Side-chain substitutions in a minibinder against a PhoH-like protein

The target was a PhoH-like protein, with this sequence: MAKTDKRPRRQTREEKVTNSFKEAAPLQPLTQGQSEYIHALKHRPIIVCTGYAGTSKTYCATRVAALLLKQGAVDKLVYARPAVSASKSLGFFKGDKVEKMKEWVAPVMDVLKLEFSFGQLEYMMKEEIGMIEGVPLETIKGRSFKDTFVLVDEAEDLTVKEIVSLLTRIGENTTLVLAGDIAQSDLSKSGLGEFLKLRSKNQKLQNAIEHIDFNEPEDIVRSDVCRDIILGLEEIGQSV

Its site combined loops and helices from both ends of the chain, offering hydrophobic side chains, exposed backbone and charged groups.

The starting binder was a 65-residue helical design: MIKGITLEEAQQMIFDGEDDFILLQQVMDELFEQGKLREFRRQYYRNNKGMSDDELDAKMDLFDR

Modelled complex:
């Protein structure tokens, strides 16, 4: 039935990668919100994470993705963000594909460097290896994902239609994270907020999609003055 | 610099932005190795919420699940 030499090339590739991975560092939550988020990242297929900037949404997701890669629980990390914020810079920086990918993944690279050496990251990012990939969100139309951790950053800019499109691409053993840096007062006016309302009305969506909202004062890991300003501005925005 | 950090030093640090979450995690990892992470979280919550000691202890127990 099966051949005895079933994966000689995969074994060689896996031996190189597995033998060089150090054990993942512990990921310690500071707050209950972070603890719930980290748990969801490990156990739920779809996570929508919202809150003001500076609440560790991208940091925690990147750390869990690295853990899952090291464990072989997923084959691939895909980091995506809407091209609107970067589309003009991509047109202005006409470098080779490797240089453009490095610019695109820059937001998570400092975190990834904690878990992987430079040489490992270079290997994993090679097009023919593809264990780490950074893409404009708009280029993933027509792709389906399996055995993949998909982190969508800057999700506050997505429409409901774009969110639904992403959800239909999630296959077997795949995690999708939508991380939105968005104040509570702006959330209700956004595509993310509209989608979360739809979720709240449907039990199947609630069962499939975890919403973590960093809206408690302790979730804002800042100086007391900065926290007071952020919370005060949120109160003003909610009253408008 | 992080090695041997005290609870007092850690509580005085201000963490703003993504790069500072890397530092925060390094501080918490060191405090975990010292057996002080539970107390660090307890002090953080005390500073951010008006809780009794019993409420703080109950909150800290949630991290041990």
């Amino acid at each position: 039935m099966a051949k005895t030499d079933k994966r000689p090339r995969r074994q060689t590739r896996e031996e190189k990668v597995t033998n060089s991975f150090k054990e993942a560092a512990p990921l310690q939550p500071l707050t209950q919100g972070q603890s719930e988020y980290i748990h969801a990242l490990k156990h739920r297929p779809i996570i929508v994470c919202t809150g003001y900037a500076g609440t560790s949404k991208t940091y925690c997701a990147t750390r869990v993705a690295a853990l899952l890669l090291k464990q072989g629980a997923v084959d691939k990390l895909v980091y995506a963000r809407p091209a609107v914020s970067a589309s003009k810079s991509l047109g202005f920086f006409k470098g080779d594909k490797v240089e453009k990918m490095k610019e695109w993944v820059a937001p998570v690279m400092d975190v990834l460097k904690l878990e992987f050496s430079f040489g490992q990251l270079e290997y994993m990012m090679k097009e023919e290896i593809g264990m780490i990939e950074g893409v404009p969100l708009e280029t993933i139309k027509g792709r389906s994902f399996k055995d993949t951790f998909v982190l969508v950053d800057e999700a506050e800019d997505l429409t409901v239609k774009e969110i639904v499109s992403l959800l239909t691409r999630i296959g077997e053993n795949t995690t999708l994270v939508l991380a939105g840096d968005i104040a509570q007062s702006d959330l209700s006016k956004s595509g993310l907020g509209e989608f979360l309302k739809l979720r709240s009305k449907n039990q199947k969506l609630q069962n499939a999609i975890e919403h973590i909202d960093f809206n408690e004062p302790e979730d804002i890991v800042r100086s007391d003055v900065c926290r007071d300003i952020i919370l005060g501005l949120e109160e003003i925005g909610q009253s408008v | 610099m992080i090695k041997g950090i005290t609870l007092e030093e850690a509580q005085q640090m201000i963490f703003d932005g993504e790069d500072d979450f890397i530092l925060l995690q390094q501080v918490m990892d060191e405090l975990f190795e010292q057996g002080k992470l539970r107390e660090f979280r307890r002090q953080y919550y005390r500073n951010n919420k008006g809780m009794s000691d019993d409420e703080l202890d109950a909150k800290m127990d949630l991290f041990d699940r």

All structures and binding effects here were computed, not measured, and may be mistaken. Each trial modified the working design, meaning the best one so far.

Trial 1 changed binder Phe15 to Met, Glu18 to Asp and Phe21 to Trp. Phe15 had touched target Val221, Glu18 had hydrogen-bonded to the target's Tyr59 backbone, and Phe21, in helix 2, had rested against target Gly54, Thr55, Ser56, Tyr59 and Val221. The substitutions were predicted to make the binder tighter, and were kept. Trp21 added target Gln34 and a hydrogen bond to the Gly54 backbone, plausibly through the indole NH that Phe lacks. Met15 and Asp18 made little contact, while binder Asp19 gained a salt bridge to target Arg222. No substitution could be credited alone.

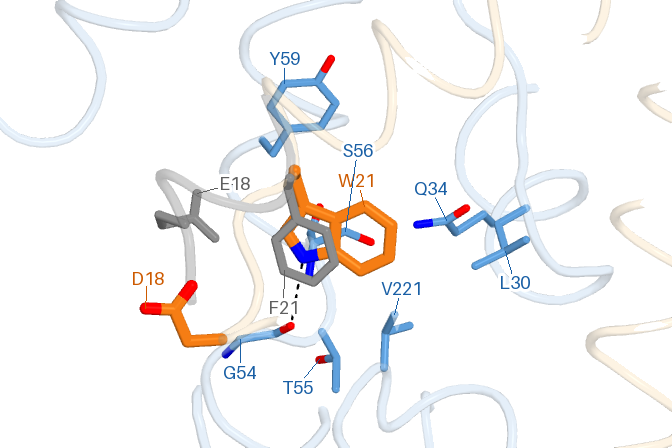
Phe21 to Trp and Glu18 to Asp near target Gln34, Gly54 and Tyr59, with old side chains gray, new ones orange and target residues blue. Each close-up shows one of several predicted models, with close polar atoms joined by dashes; the description keeps to bonds found in a majority of the models.

Trial 2 changed Ile14 to Tyr and Tyr45 to His. Ile14 had grazed target Val221; Tyr45, in helix 3, had touched target Thr31 and Glu218 and hydrogen-bonded to the Gln32 backbone. This variant was a far weaker predicted binder than the working design. Tyr14 stayed peripheral, His45 bonded to the target's Leu30 backbone instead, and contacts elsewhere lapsed, suggesting that the binder sat less snugly.

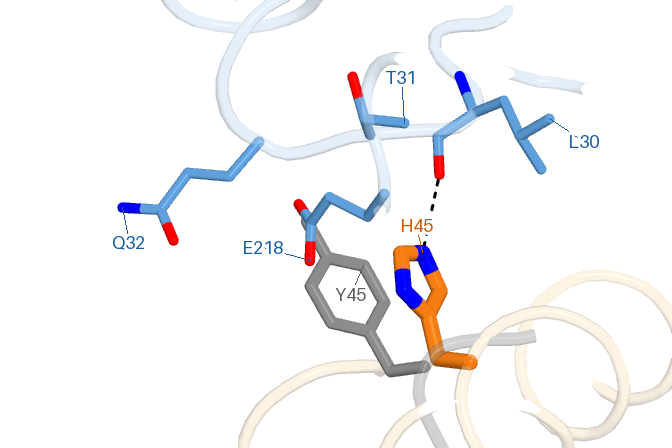
Tyr45 to His beside target Leu30, Thr31, Gln32 and Glu218.

Trial 3 combined Met28 to Lys, Phe40 to Tyr and Leu62 to Ala. On the target, Met28 had covered Gln28 through Leu30, Phe40 had touched Leu30, and Leu62 had met Gln32. When modelled, this binder bound far more weakly. It could not be placed reliably, though putting polar groups around hydrophobic Leu30 may have been costly.

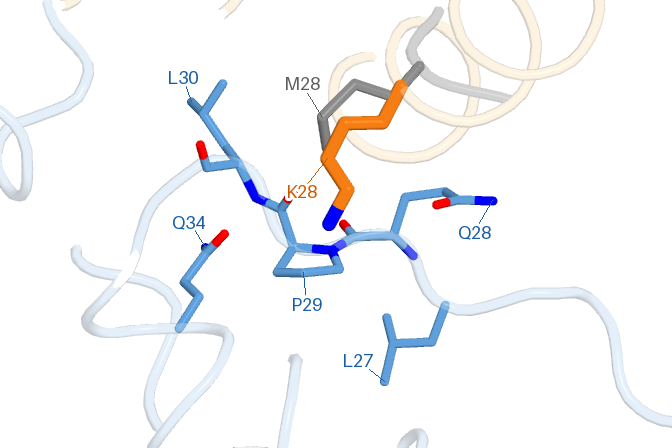
Met28 to Lys, overlaid on the earlier pose, near target Gln28, Pro29 and Leu30.

Trial 4 changed Trp21 to Arg and Lys49 to Met. Trp21 had filled the patch around target Tyr59, and Lys49, in helix 3, had formed salt bridges with target Glu216 and Glu218. Adopting both would, by prediction, bring a large loss of binding. Arg21 kept the backbone hydrogen bond but lost the ring's packing and approached the like-charged target Arg222. Neutral Met49 touched target Pro217 and Glu218 without salt bridges. Either change could have hurt.

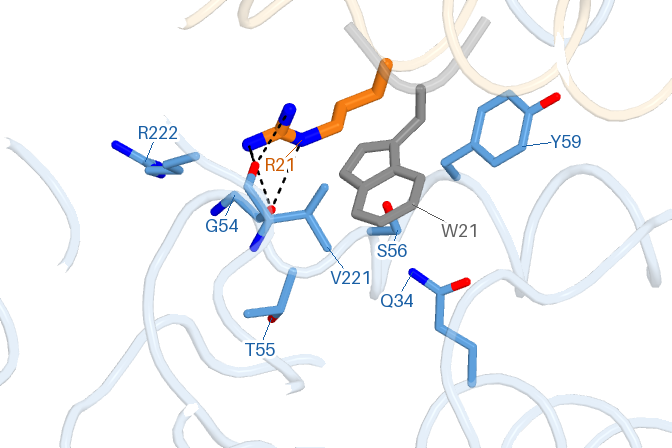
Trp21 to Arg near target Gly54, Tyr59 and Arg222.

Trial 5 paired Asp29 to Asn with Tyr45 to Met. Asp29 had only brushed target Pro26 and Gln28, while Tyr45 had engaged target Thr31, Gln32 and Glu218. The pair was expected to leave binding neither tighter nor looser, and was not kept. Asn29 hydrogen-bonded to Gln28 and the Pro26 backbone, and Met45 retained only Glu218. A gain may have offset a loss, or neither mattered much.

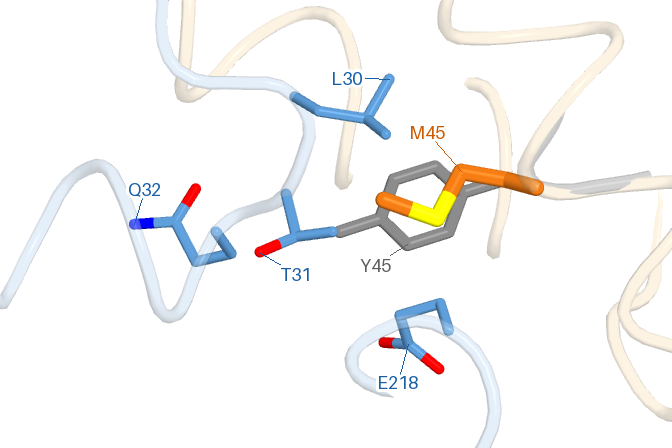
Tyr45 to Met beside target Thr31, Gln32 and Glu218.

Trial 6 changed Trp21 to Phe and Gln25 to Asp. Trp21 had bonded to target Gly54; Gln25, a helical turn along, had lain against target Leu27 and Gln28, hydrogen-bonding to the latter's backbone. The variant was computed to be a much weaker binder. It moved to another surface, around target Leu90 and Trp104. Since Phe21 had occupied the original site in the starting design, suspicion fell on Asp25, which is shorter than Gln and lacks its hydrogen-bond donor.

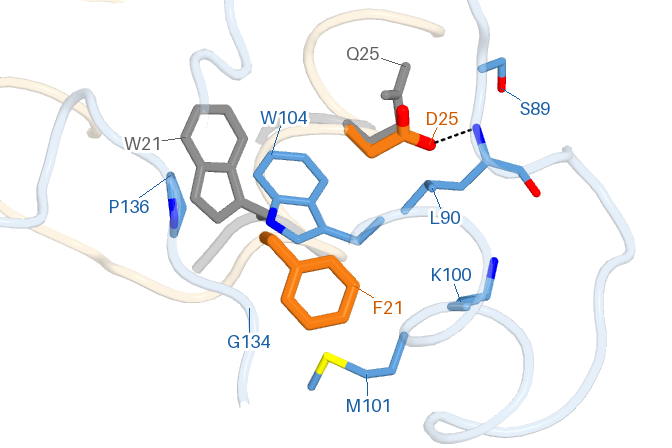
Trp21 to Phe and Gln25 to Asp near target Leu90, Met101 and Trp104, with the old binder overlaid on the new pose.

Trial 7 changed Asn48 to Ser and Lys49 to Arg. Asn48 had hydrogen-bonded to target Arg227, and Lys49 had paired with target Glu216 and Glu218. In the calculation this binder bound more strongly, and it became the working design. Ser48 settled against Glu218, and Arg49 preserved the salt bridges. Its broad guanidinium group may have spanned the carboxylates better, although the substitutions were not tested separately.

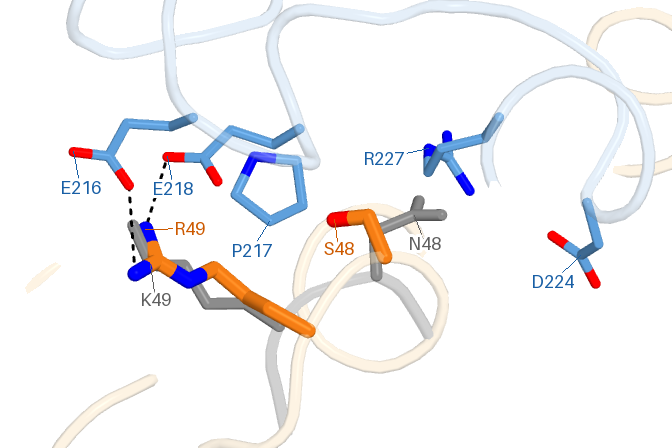
Lys49 to Arg and Asn48 to Ser near target Glu216, Glu218 and Arg227.

Trial 8 combined Met15 to His, Arg41 to Tyr and Lys59 to Thr. Met15 had touched target Asp224, while Arg41 and Lys59 had hydrogen-bonded to the target's Pro29 backbone and Gln32, respectively. Taking these on would be expected to cost a great deal of binding. No dependable arrangement emerged, so the cause remained uncertain; losing Arg41's backbone bond was one possibility.

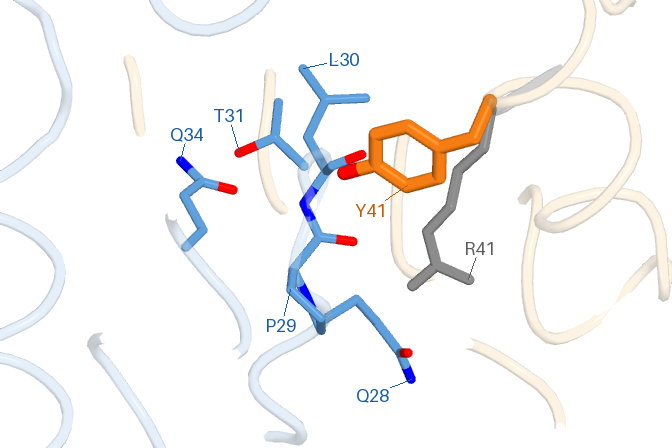
Arg41 to Tyr, overlaid on the earlier pose, near target Pro29, Leu30 and Thr31.

Trial 9 changed Asp19 to Trp and Phe32 to Leu. Asp19, in a loop, had touched target Gly54, paired with Arg222 and bonded backbone to backbone with Val221; Phe32 had leaned on target Gln28. The substitutions were predicted to make the binder far looser. Its position was unresolved, but a bulky, uncharged indole probably suited that closely fitted loop poorly.

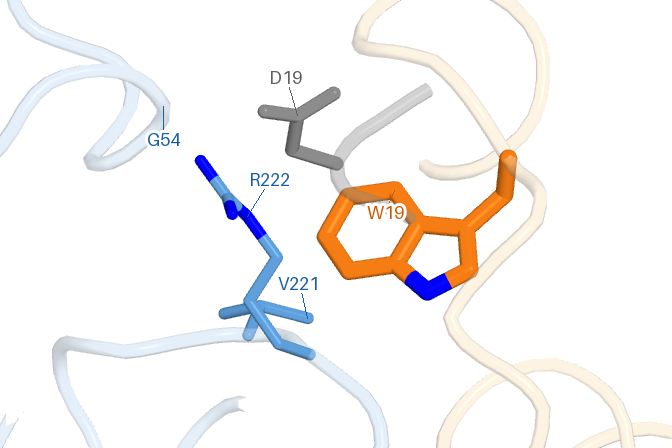
Asp19 to Trp, overlaid on the earlier pose, near target Gly54, Val221 and Arg222.

Trial 10 paired Asp19 to Glu, again beside target Arg222, with Tyr44 to Met. Tyr44, in helix 3, had touched target Leu30 and Glu218 and hydrogen-bonded to Arg227 and the Glu218 backbone. This variant was a much weaker binder by prediction, with no trustworthy placement. Met could not replace the tyrosine hydroxyl, and the longer Glu may have disturbed the loop despite conserving its charge.

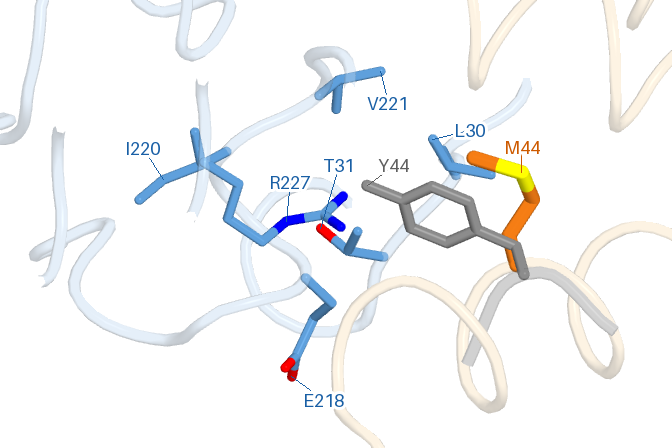
Tyr44 to Met, overlaid on the earlier pose, near target Leu30, Glu218 and Arg227.

Trial 11 combined Gln25 to Trp, Phe40 to Met and Phe63 to Tyr. Gln25 had bonded to the target's Gln28 backbone, Phe40 had met target Leu30, and Phe63 had lain along target Pro29 through Gln32. As modelled, this binder bound far more weakly and found no clear seat. All three substitutions faced one target segment, and the bulk of Trp25 was a plausible, unproven culprit.

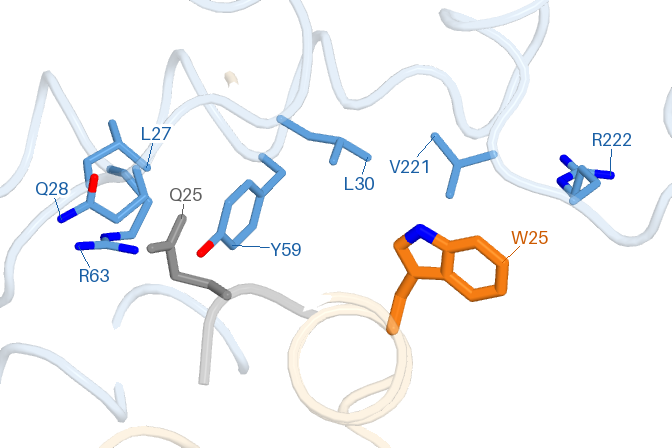
Gln25 to Trp, overlaid on the earlier pose, near target Leu27, Gln28 and Tyr59.

Trial 12 changed Leu24 to Ile and Lys59 to Glu. Leu24 had skimmed target Leu30 and Val221, and Lys59, in helix 4, had hydrogen-bonded to target Gln32. Adopting the pair was predicted to improve binding, and both were carried forward. Ile24 nestled against Val221, Glu59 held Gln32 through its own backbone, and binder Met15 gained contact with target Arg222. The beta-branched Ile may have fitted better, though its share could not be separated.

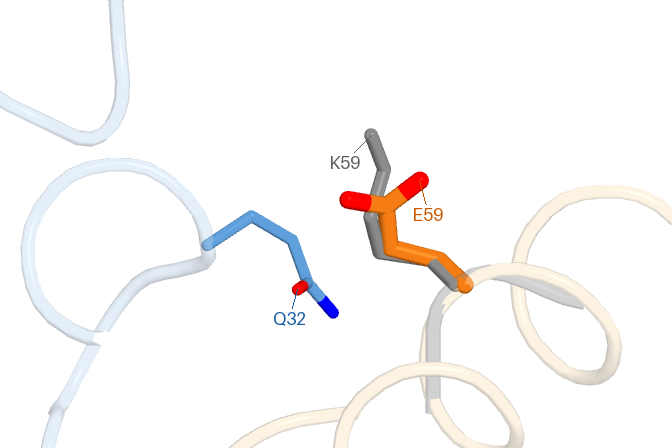
Lys59 to Glu beside target Gln32.

Trial 13 combined Asp18 to Asn, Tyr45 to His and Ser48 to Thr. Asp18 by then had a salt bridge to target Arg222, while Tyr45 and Ser48 both touched target Glu218. The substitutions were computed to leave the binder far looser than the working design. Thr48 kept its contact, but Asn18 lost the salt bridge and His45 lost target Thr31 and Gln32. Met45 had shed those same contacts without a net penalty, so the missing charge, or histidine itself, seemed a likelier cause.

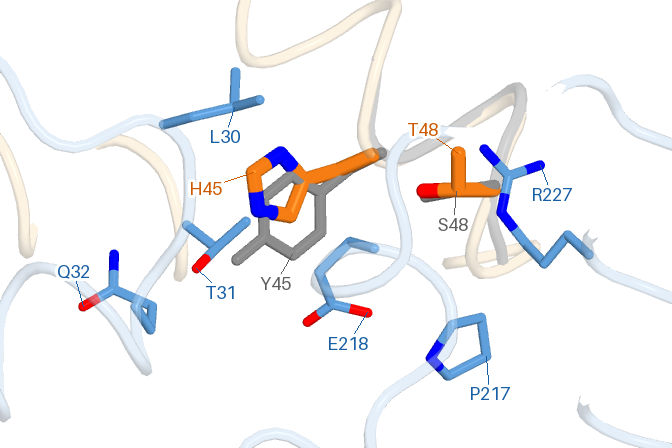
Tyr45 to His and Ser48 to Thr near target Thr31, Gln32 and Glu218.

Trial 14 changed Arg41 to Gln and Arg49 to Phe. Arg41 had bonded to the target's Pro29 backbone, and Arg49 had bridged target Glu216 and Glu218. The variant was a far weaker predicted binder. Gln41 preserved the backbone bond, whereas Phe49 lay against target Pro217, Glu218 and Arg227 without salt bridges, and binder Glu59 came near Glu218. Leaving that acidic patch without a positive partner probably contributed.

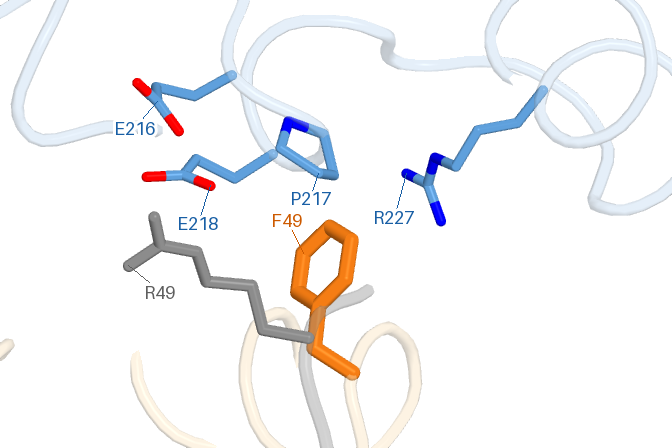
Arg49 to Phe near target Glu216, Pro217, Glu218 and Arg227.

Trial 15 changed Tyr44 to Ser and Glu59 to Asn. Tyr44 had linked target Leu30, Glu218 and Arg227, and Glu59 had held target Gln32. In the prediction this binder bound much more weakly, and its placement was uncertain. Ser was presumably too short to span the gap that tyrosine had filled, although Asn59 could have contributed.

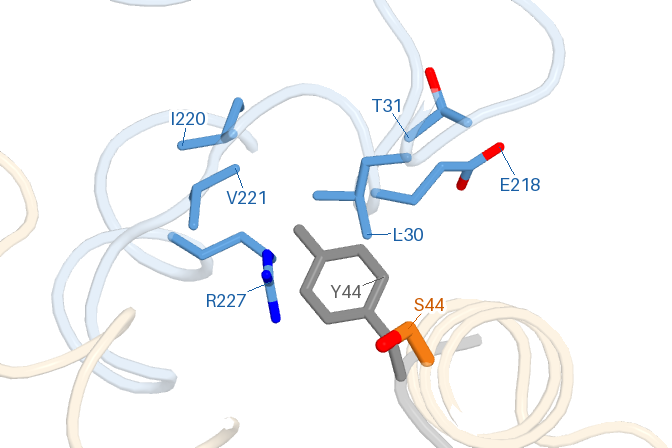
Tyr44 to Ser, overlaid on the earlier pose, near target Leu30, Glu218 and Arg227.

The best design came from trial 12 and carried Phe15 to Met, Glu18 to Asp, Phe21 to Trp, Leu24 to Ile, Asn48 to Ser, Lys49 to Arg and Lys59 to Glu. It was predicted to bind far better than the start, with a confidently modelled interface.

Its sequence was: MIKGITLEEAQQMIMDGDDDWILIQQVMDELFEQGKLREFRRQYYRNSRGMSDDELDAEMDLFDR

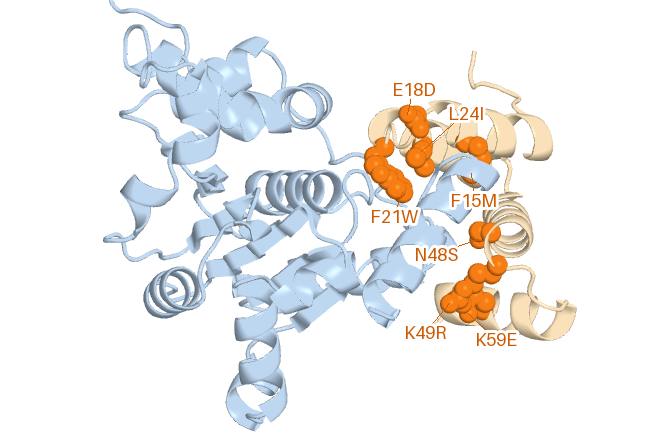
The final complex, with the target pale blue, the binder pale orange and side chains that differ from the start as orange spheres.

Because substitutions always came in groups, the preferences at single positions remained inferences. The predictions favored hydrophobic cover around target Leu30 from binder Met28, Phe40 and Phe63, with Gln25 and Arg41 hydrogen-bonding to the neighboring target backbone. They favored aromatics that both pack and hydrogen-bond, namely binder Trp21 by target Gly54 and Tyr59, and binder Tyr44 between target Leu30 and Glu218. They also favored binder Ile24 against target Val221, and complementary charges: short acidic side chains at binder positions 18 and 19 near target Arg222, and Arg at position 49 facing target Glu216 and Glu218. The choices to avoid, on these predictions, were added polarity around target Leu30 and, on the binder, Arg at 21, Asp or Trp at 25, larger residues at 19, nonaromatic residues at 44, His at 45 and hydrophobic residues at 49.